Fitting a nanobody to a DNA-packaging protein

The target is a DNA-packaging protein from Oscillospiraceae, or possibly one domain of it. Its site is a helical surface where nonpolar residues, mostly leucines and alanines, lie beside a polar, charged stretch.

The target sequence: MLTVQDLRAYLRLTSDKLDQEIQDTMDAAKLDLASAGMNDVDNALVDMAIKLYARWKFNYADKADQYRRDYQELKAALALVYPQGEEDQNV

The starting design, a 114-residue nanobody: QVQLVETGGGLVQPGGSLRLSCTASGFTFSDYSVTWYRQAPGKQRELVAVILSIDDETNYTDSVRGRFTISRDNTKNMVYLQMNSLKPEDTAVYYCNVDERGSWGQGTQVTVSS

In silico complex, binder last:
Amino acid sequence: MLTVQDLRAYLRLTSDKLDQEIQDTMDAAKLDLASAGMNDVDNALVDMAIKLYARWKFNYADKADQYRRDYQELKAALALVYPQGEEDQNV
Amino acid sequence: QVQLVETGGGLVQPGGSLRLSCTASGFTFSDYSVTWYRQAPGKQRELVAVILSIDDETNYTDSVRGRFTISRDNTKNMVYLQMNSLKPEDTAVYYCNVDERGSWGQGTQVTVSS
Repeated sequence: MLTVQDLRAYLRLTSDKLDQEIQDTMDAAKLDLASAGMNDVDNALVDMAIKLYARWKFNYADKADQYRRDYQELKAALALVYPQGEEDQNV
Repeated sequence: QVQLVETGGGLVQPGGSLRLSCTASGFTFSDYSVTWYRQAPGKQRELVAVILSIDDETNYTDSVRGRFTISRDNTKNMVYLQMNSLKPEDTAVYYCNVDERGSWGQGTQVTVSS
């Protein structure tokens, strides 16, 4: 399971001063992924998406736009295999 | 319009290997994340492997981890899926995809049978 310490290392931060912001970012990524159908999946592909989300939000290496694109592409790819039943949300 | 072509499928015995190829016309793979999916008859499509555009970082679904390897050759504008230690449950049509907007090819059939 991905931890705040794992993300801190992935962001190349050397102190715990931003650990709460990292935790909030992880929680936001999990909510965004859940809205695309990944509610209770705990696997390495979901962890990879969370890592991309964190680098996007922290503008890692001044490449936020590239991380945003890869996050959105991976999220879309995962969503193609997470159709949790047909939604009857028509009129 | 982007078109993807999957090749390299075939009939193989359990424990065998196959290398699938994904080629594209009309764009360059290096700018995109590329995903391999598979679908067996009557079953839901399954994500198999991904290679990201940034740093060529890769990942896999658990059922293929350690047996399959996704890779990219930018000089040939190709993406590959090396499949080792194949099992009957790997039998499916395999597709590569770069965008959820429906750039599906015809796929390539992989059949693992004794």

Numbering runs sequentially along each chain and follows no antibody scheme. All structures here are computed, and every outcome reflects a predicted interface score, not a measured affinity. Each trial mutates the working design, meaning the best nanobody so far, and is compared with it.

The first trial is N59M, in CDR2. Asn59 hydrogen-bonds to the backbone of the target's Ala44 and rests against Ala44, Leu45 and Met48. The variant ranks far worse, and no reliable binding pose emerges. Methionine might seem suited to such greasy neighbors, but it cannot donate that hydrogen bond, which may be what anchors this edge.

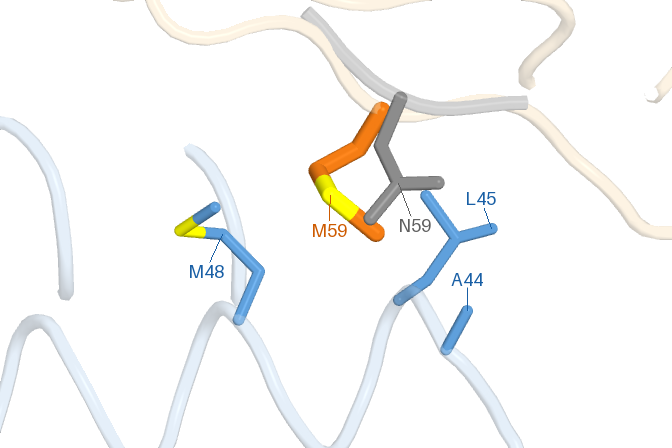
N59M near the target's Ala44, Leu45 and Met48, with the old side chain in gray, the new one in orange and target residues in blue. Throughout, dashed lines are the polar contacts of just the one model drawn; the text goes by what most predictions agree on, which may be fewer bonds.

Next comes S53R, replacing a CDR2 serine that hydrogen-bonds to the target's Asp70. The predicted effect is neutral, and the serine stays. Arginine forms a salt bridge with Asp70 and a hydrogen bond to the backbone of Gln66, but it also lies against the target's like-charged Arg69, and the nanobody's Ser33 loses its bond to Asp70. The gains and costs plausibly cancel.

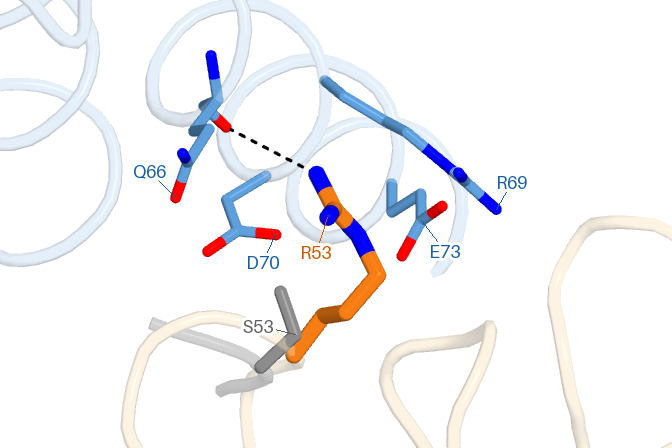
S53R with the target's Gln66, Arg69, Asp70 and Glu73.

L52Y changes the nanobody's Leu52, a CDR2 residue nestled against the target's Met48, Leu52 and Asp70. It is far inferior by the score. The model cannot place this variant with confidence, perhaps because a rigid, hydroxyl-tipped ring fits poorly in the space leucine fills.

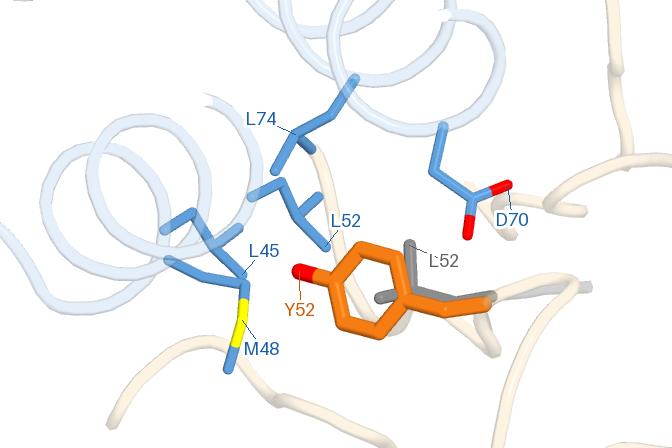
L52Y with the target's Leu45, Met48, Leu52, Asp70 and Leu74.

In CDR1, S33R replaces a serine whose side chain hydrogen-bonds to the target's Asp70 and Glu73, and whose backbone also bonds to Glu73. This variant underperforms in silico. Despite the acids nearby, arginine forms no salt bridge and merely leans on Glu73. It is probably too long to use its charge in such close quarters.

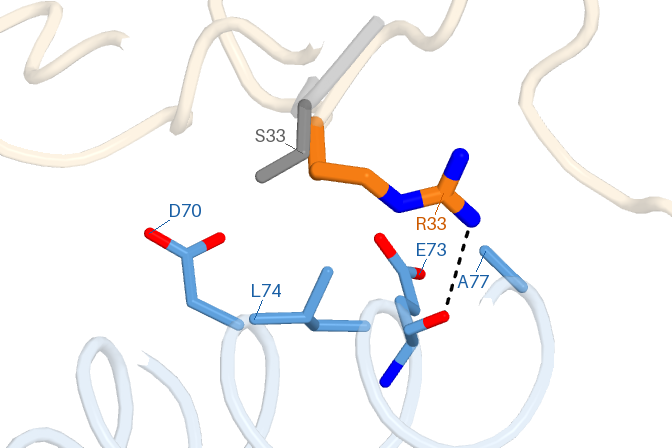
S33R with the target's Asp70, Glu73, Leu74 and Ala77.

V50F mutates a CDR2 valine that sits against the target's Leu74. The predicted effect is strongly negative. Phenylalanine keeps that contact and reaches the target's Met48 too, but the nanobody's Ser33 loses a hydrogen bond to Glu73. The ring may gain its extra contact by nudging the surrounding interface out of place.

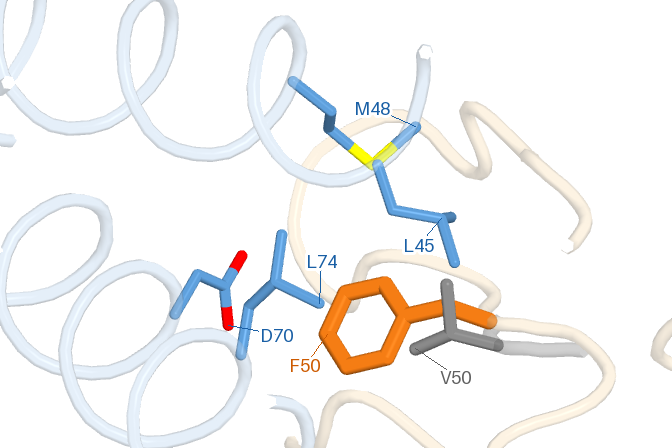
V50F with the target's Leu45, Met48, Asp70 and Leu74.

The double mutation S33D/S53Y replaces both serines that bond to the target's Asp70, including Ser33 with its links to Glu73. It ranks far worse and yields no trustworthy pose. An aspartate beside two target acids should be repelled, and tyrosine adds considerable bulk, but their separate effects are unknown.

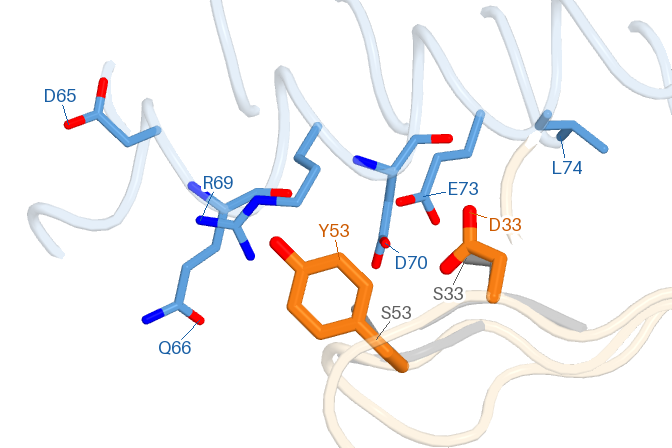
S33D/S53Y overlaid on the working design's pose, with the target's Asp65, Gln66, Arg69, Asp70, Glu73 and Leu74.

V50L/E100Y combines a change at Val50, the partner of the target's Leu74, with one at CDR3's Glu100, which touches the target's Ala76. The pair underperforms badly in silico, and its placement on the target is uncertain. Crowding at position 50 would agree with the phenylalanine result, though the tyrosine could equally be responsible.

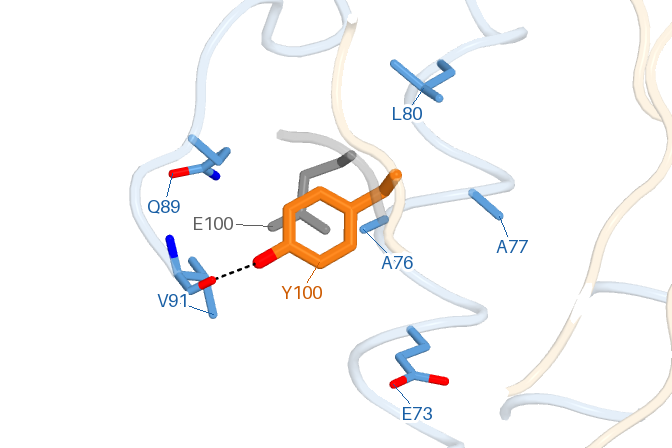
E100Y with the target's Glu73, Ala76, Ala77, Leu80, Gln89 and Val91.

N59F returns to the asparagine that bonds to the target's Ala44 backbone beside Leu45 and Met48. By the score it is far inferior, and no convincing pose is found. Both a flexible and an aromatic nonpolar replacement have now fared poorly, suggesting that this position needs asparagine's hydrogen bond, its modest size, or both.

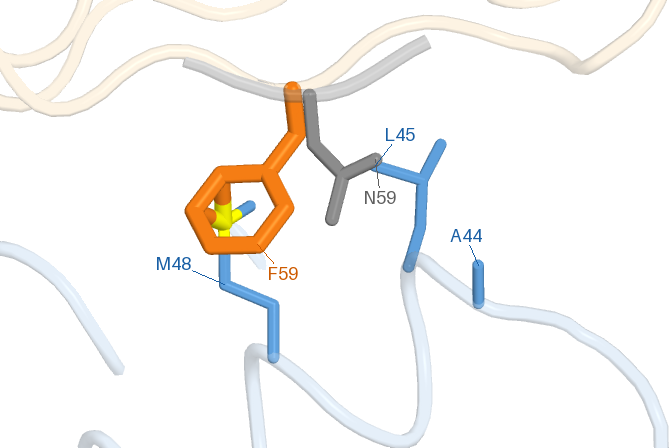
N59F with the target's Ala44, Leu45 and Met48.

S33A removes the hydroxyl through which Ser33 bonds to the target's Asp70 and Glu73. The variant ranks better and becomes the working design. Alanine keeps the backbone hydrogen bond and the packing against Glu73, and gains nothing new, so the contacts do not explain the improvement. Alongside the arginine result, it suggests that small size matters more here than side-chain bonding.

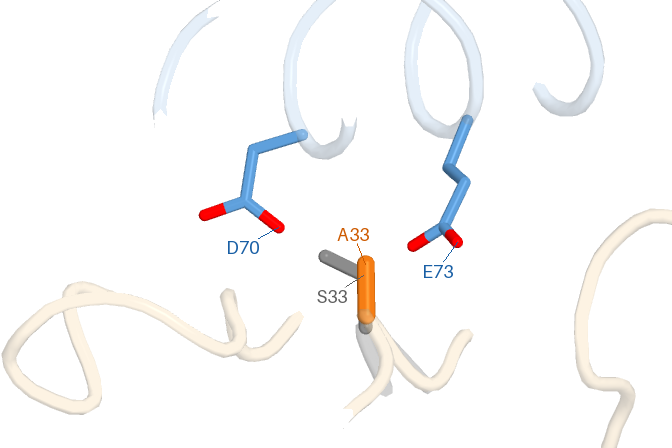
S33A with the target's Asp70 and Glu73.

A33S/R101G restores serine in place of the alanine lying against the target's Glu73, and swaps out CDR3's Arg101, which has no lasting target contact. The pair ranks about the same and is not kept. Serine regains its bonds to Asp70 and Glu73, while Gly101 makes no steady contact. Glycine might be offsetting a cost of the serine, but it is not tested alone.

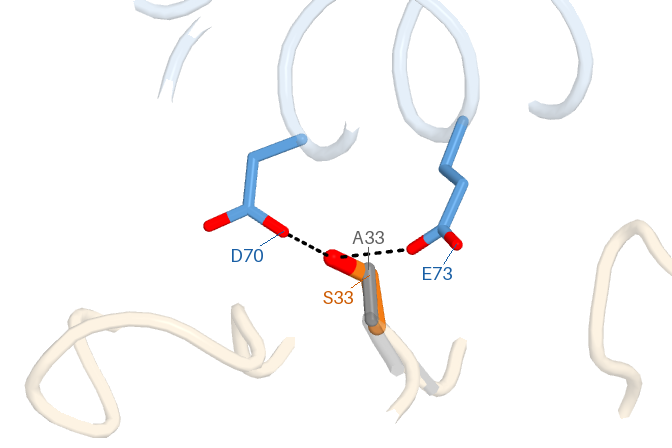
A33S with the target's Asp70 and Glu73.

I54R alters a CDR2 isoleucine that lies along the target's Lys63, Gln66 and Tyr67 and bonds to Asp70 through its backbone. The result is far inferior by the score. Of those contacts arginine retains only Gln66, and its charge comes close to the target's Arg69. The nanobody's Asp55 picks up a hydrogen bond to Gln66 and its Glu100 touches Ala76, but Ser53 loses a backbone bond to Asp70. Lost packing and charge repulsion likely outweigh the additions.

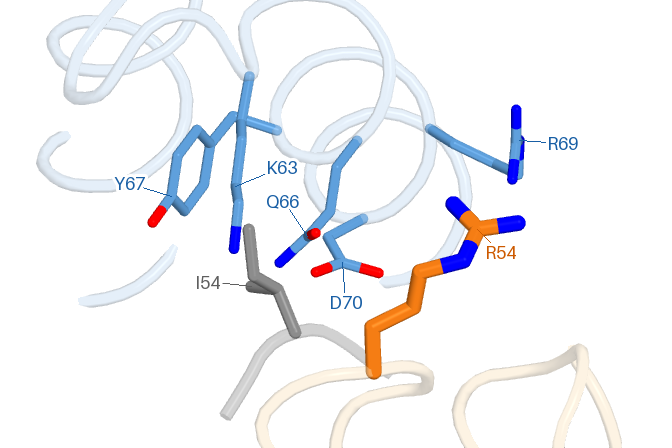
I54R with the target's Lys63, Gln66, Tyr67, Arg69 and Asp70.

D55E/E100S changes an acid in CDR2 and another in CDR3, neither in steady contact with the target in the working design. The predicted effect is positive, and both mutations are carried forward. Glu55 still makes no lasting contact, whereas Ser100 bonds to the target's Glu73 through both side chain and backbone. The nanobody's Asp99 gains a backbone bond to Glu73 as well, although framework Tyr37 loses its bond to the target's Ala77 backbone. A small hydrogen-bond donor should suit Glu73 better than another acid, but the gain can only be assigned to the pair.

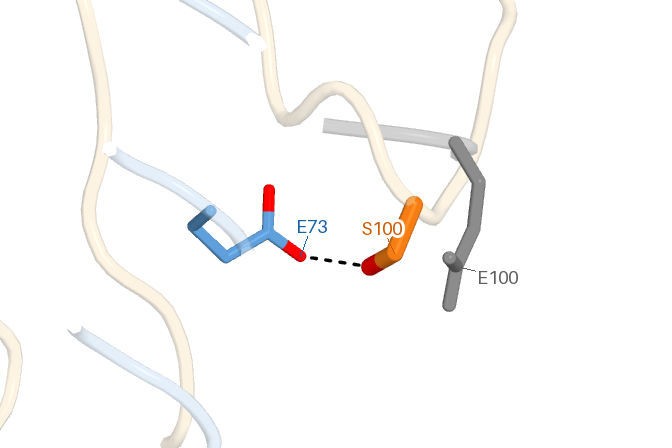
E100S with the target's Glu73.

D31I replaces a CDR1 aspartate that only grazes the target's Arg69. In silico it performs on a par with the working design, which stays as it is. Isoleucine lies against Arg69 and bonds to it through the backbone, and the nanobody's Asp99 no longer sits close to the like charge of Glu73. These apparent gains bring no clear benefit, possibly because an acid near Arg69 has been given up.

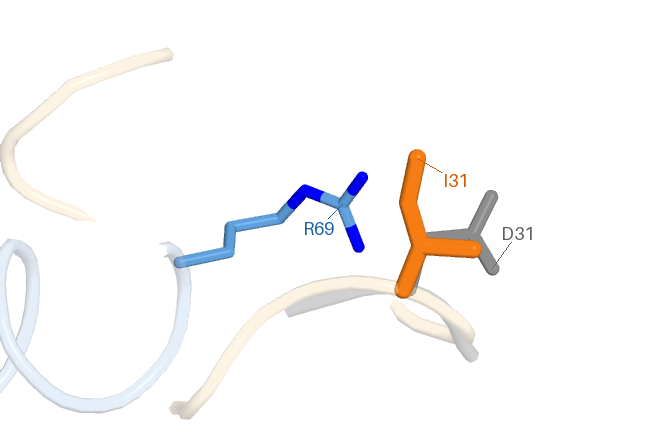
D31I with the target's Arg69.

D99Q acts on that CDR3 aspartate. Asp99 touches the target's Ala76 and Ala77, bonds to the Ala77 backbone, and uses its own backbone to bond to Glu73, whose negative charge is close by. The variant outperforms the working design in silico and takes its place. Glutamine keeps the backbone bond to Glu73 and settles against Ala76 and Leu80, while the nanobody's Tyr37 recovers its bond to Ala77. Relief of charge repulsion is a likely reason, perhaps helped by the longer reach to Leu80.

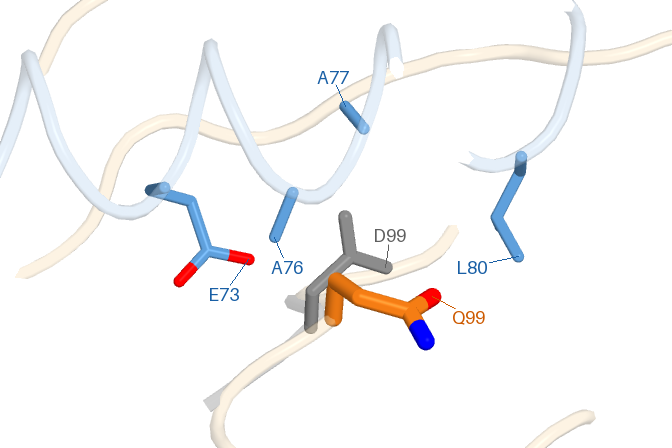
D99Q with the target's Glu73, Ala76, Ala77 and Leu80.

V98A shortens the neighboring CDR3 valine, which just brushes the target's Glu73. It ranks worse. Ala98 has no steady contact, the nanobody's Gln99 and Ser100 lose their backbone bonds to Glu73, and Gln99 leaves Ala76. In CDR1, Tyr32 gains packing and Ala33 a backbone bond, both with Glu73, without making up the difference. Valine probably helps hold CDR3 in shape.

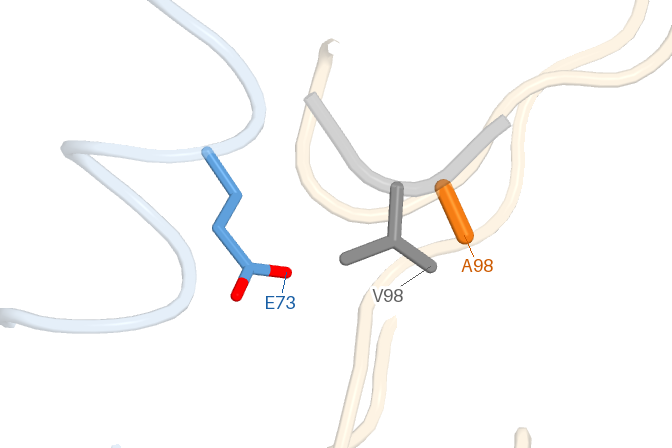
V98A with the target's Glu73.

V98P puts proline in place of the same valine at the fringe of the target's Glu73. The predicted effect is negative. Proline touches Glu73 just as lightly, but the nanobody's Tyr37 loses its bond to the Ala77 backbone. With both replacements, contacts are lost elsewhere, which supports a structural role for Val98.

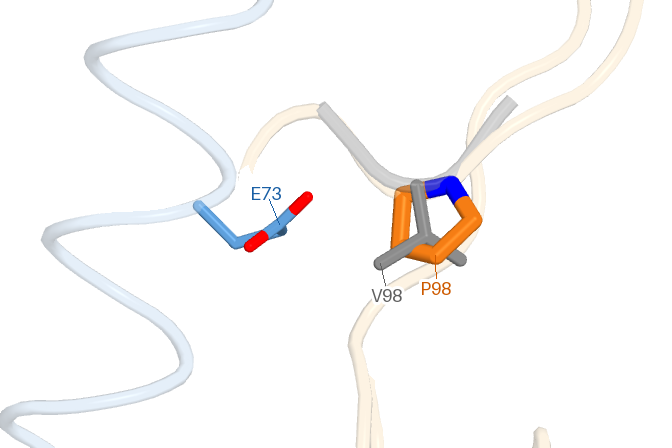
V98P with the target's Glu73.

E57S shortens a CDR2 glutamate that rests on the target's Met48. The score is essentially unchanged, and the glutamate is retained. Serine hardly reaches Met48, so this contact seems to contribute little.

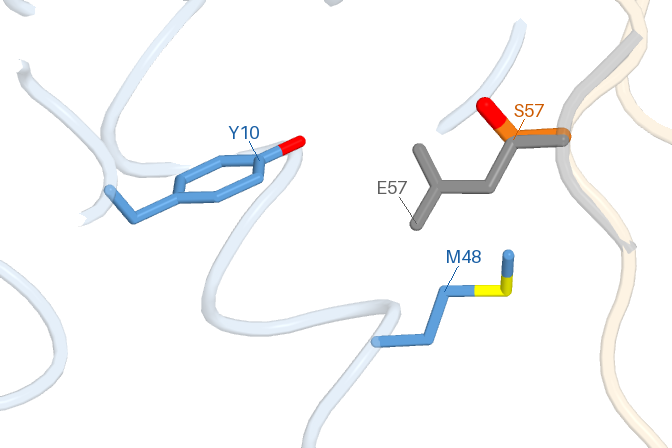
E57S with the target's Tyr10 and Met48.

The best design overall carries S33A/D55E/D99Q/E100S. It ranks far better than the starting nanobody, and its interface is predicted with confidence.

Its sequence: QVQLVETGGGLVQPGGSLRLSCTASGFTFSDYAVTWYRQAPGKQRELVAVILSIEDETNYTDSVRGRFTISRDNTKNMVYLQMNSLKPEDTAVYYCNVQSRGSWGQGTQVTVSS

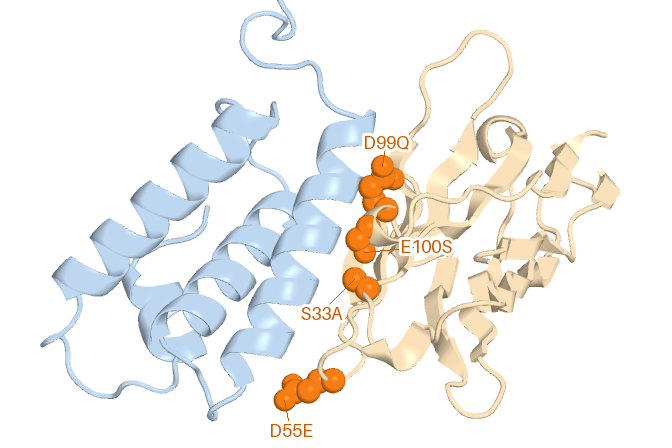
The final complex, with the target in pale blue, the nanobody in pale orange and the side chains that differ from the start as orange spheres.

The predictions favor a binder that covers this target's nonpolar surface without crowding it. In CDR2, that means compact aliphatic residues: Val50 on the target's Leu74, Leu52 against its Met48 and Leu52, and Ile54 along its Lys63, Gln66 and Tyr67. Asn59 supplies a hydrogen bond to the target's Ala44 backbone. The nanobody's Thr35, Tyr37, Leu47 and Trp104 cover the target's Leu45, Ala77, Leu78, Leu80 and Val81, though none of those nanobody positions is varied here.

Around the target's Asp70 and Glu73, the predictions favor uncharged residues: a small alanine at nanobody position 33, glutamine at 99 and, as part of a paired change, serine at 100, with Val98 apparently supporting the loop. Positions 31, 53 and 57 each tolerate the single substitution tested there. The predictions argue against aromatic rings at 50, 52 and 59, methionine at 59, arginine at 33 or 54, alanine or proline at 98, and acidic side chains close to the target's Glu73.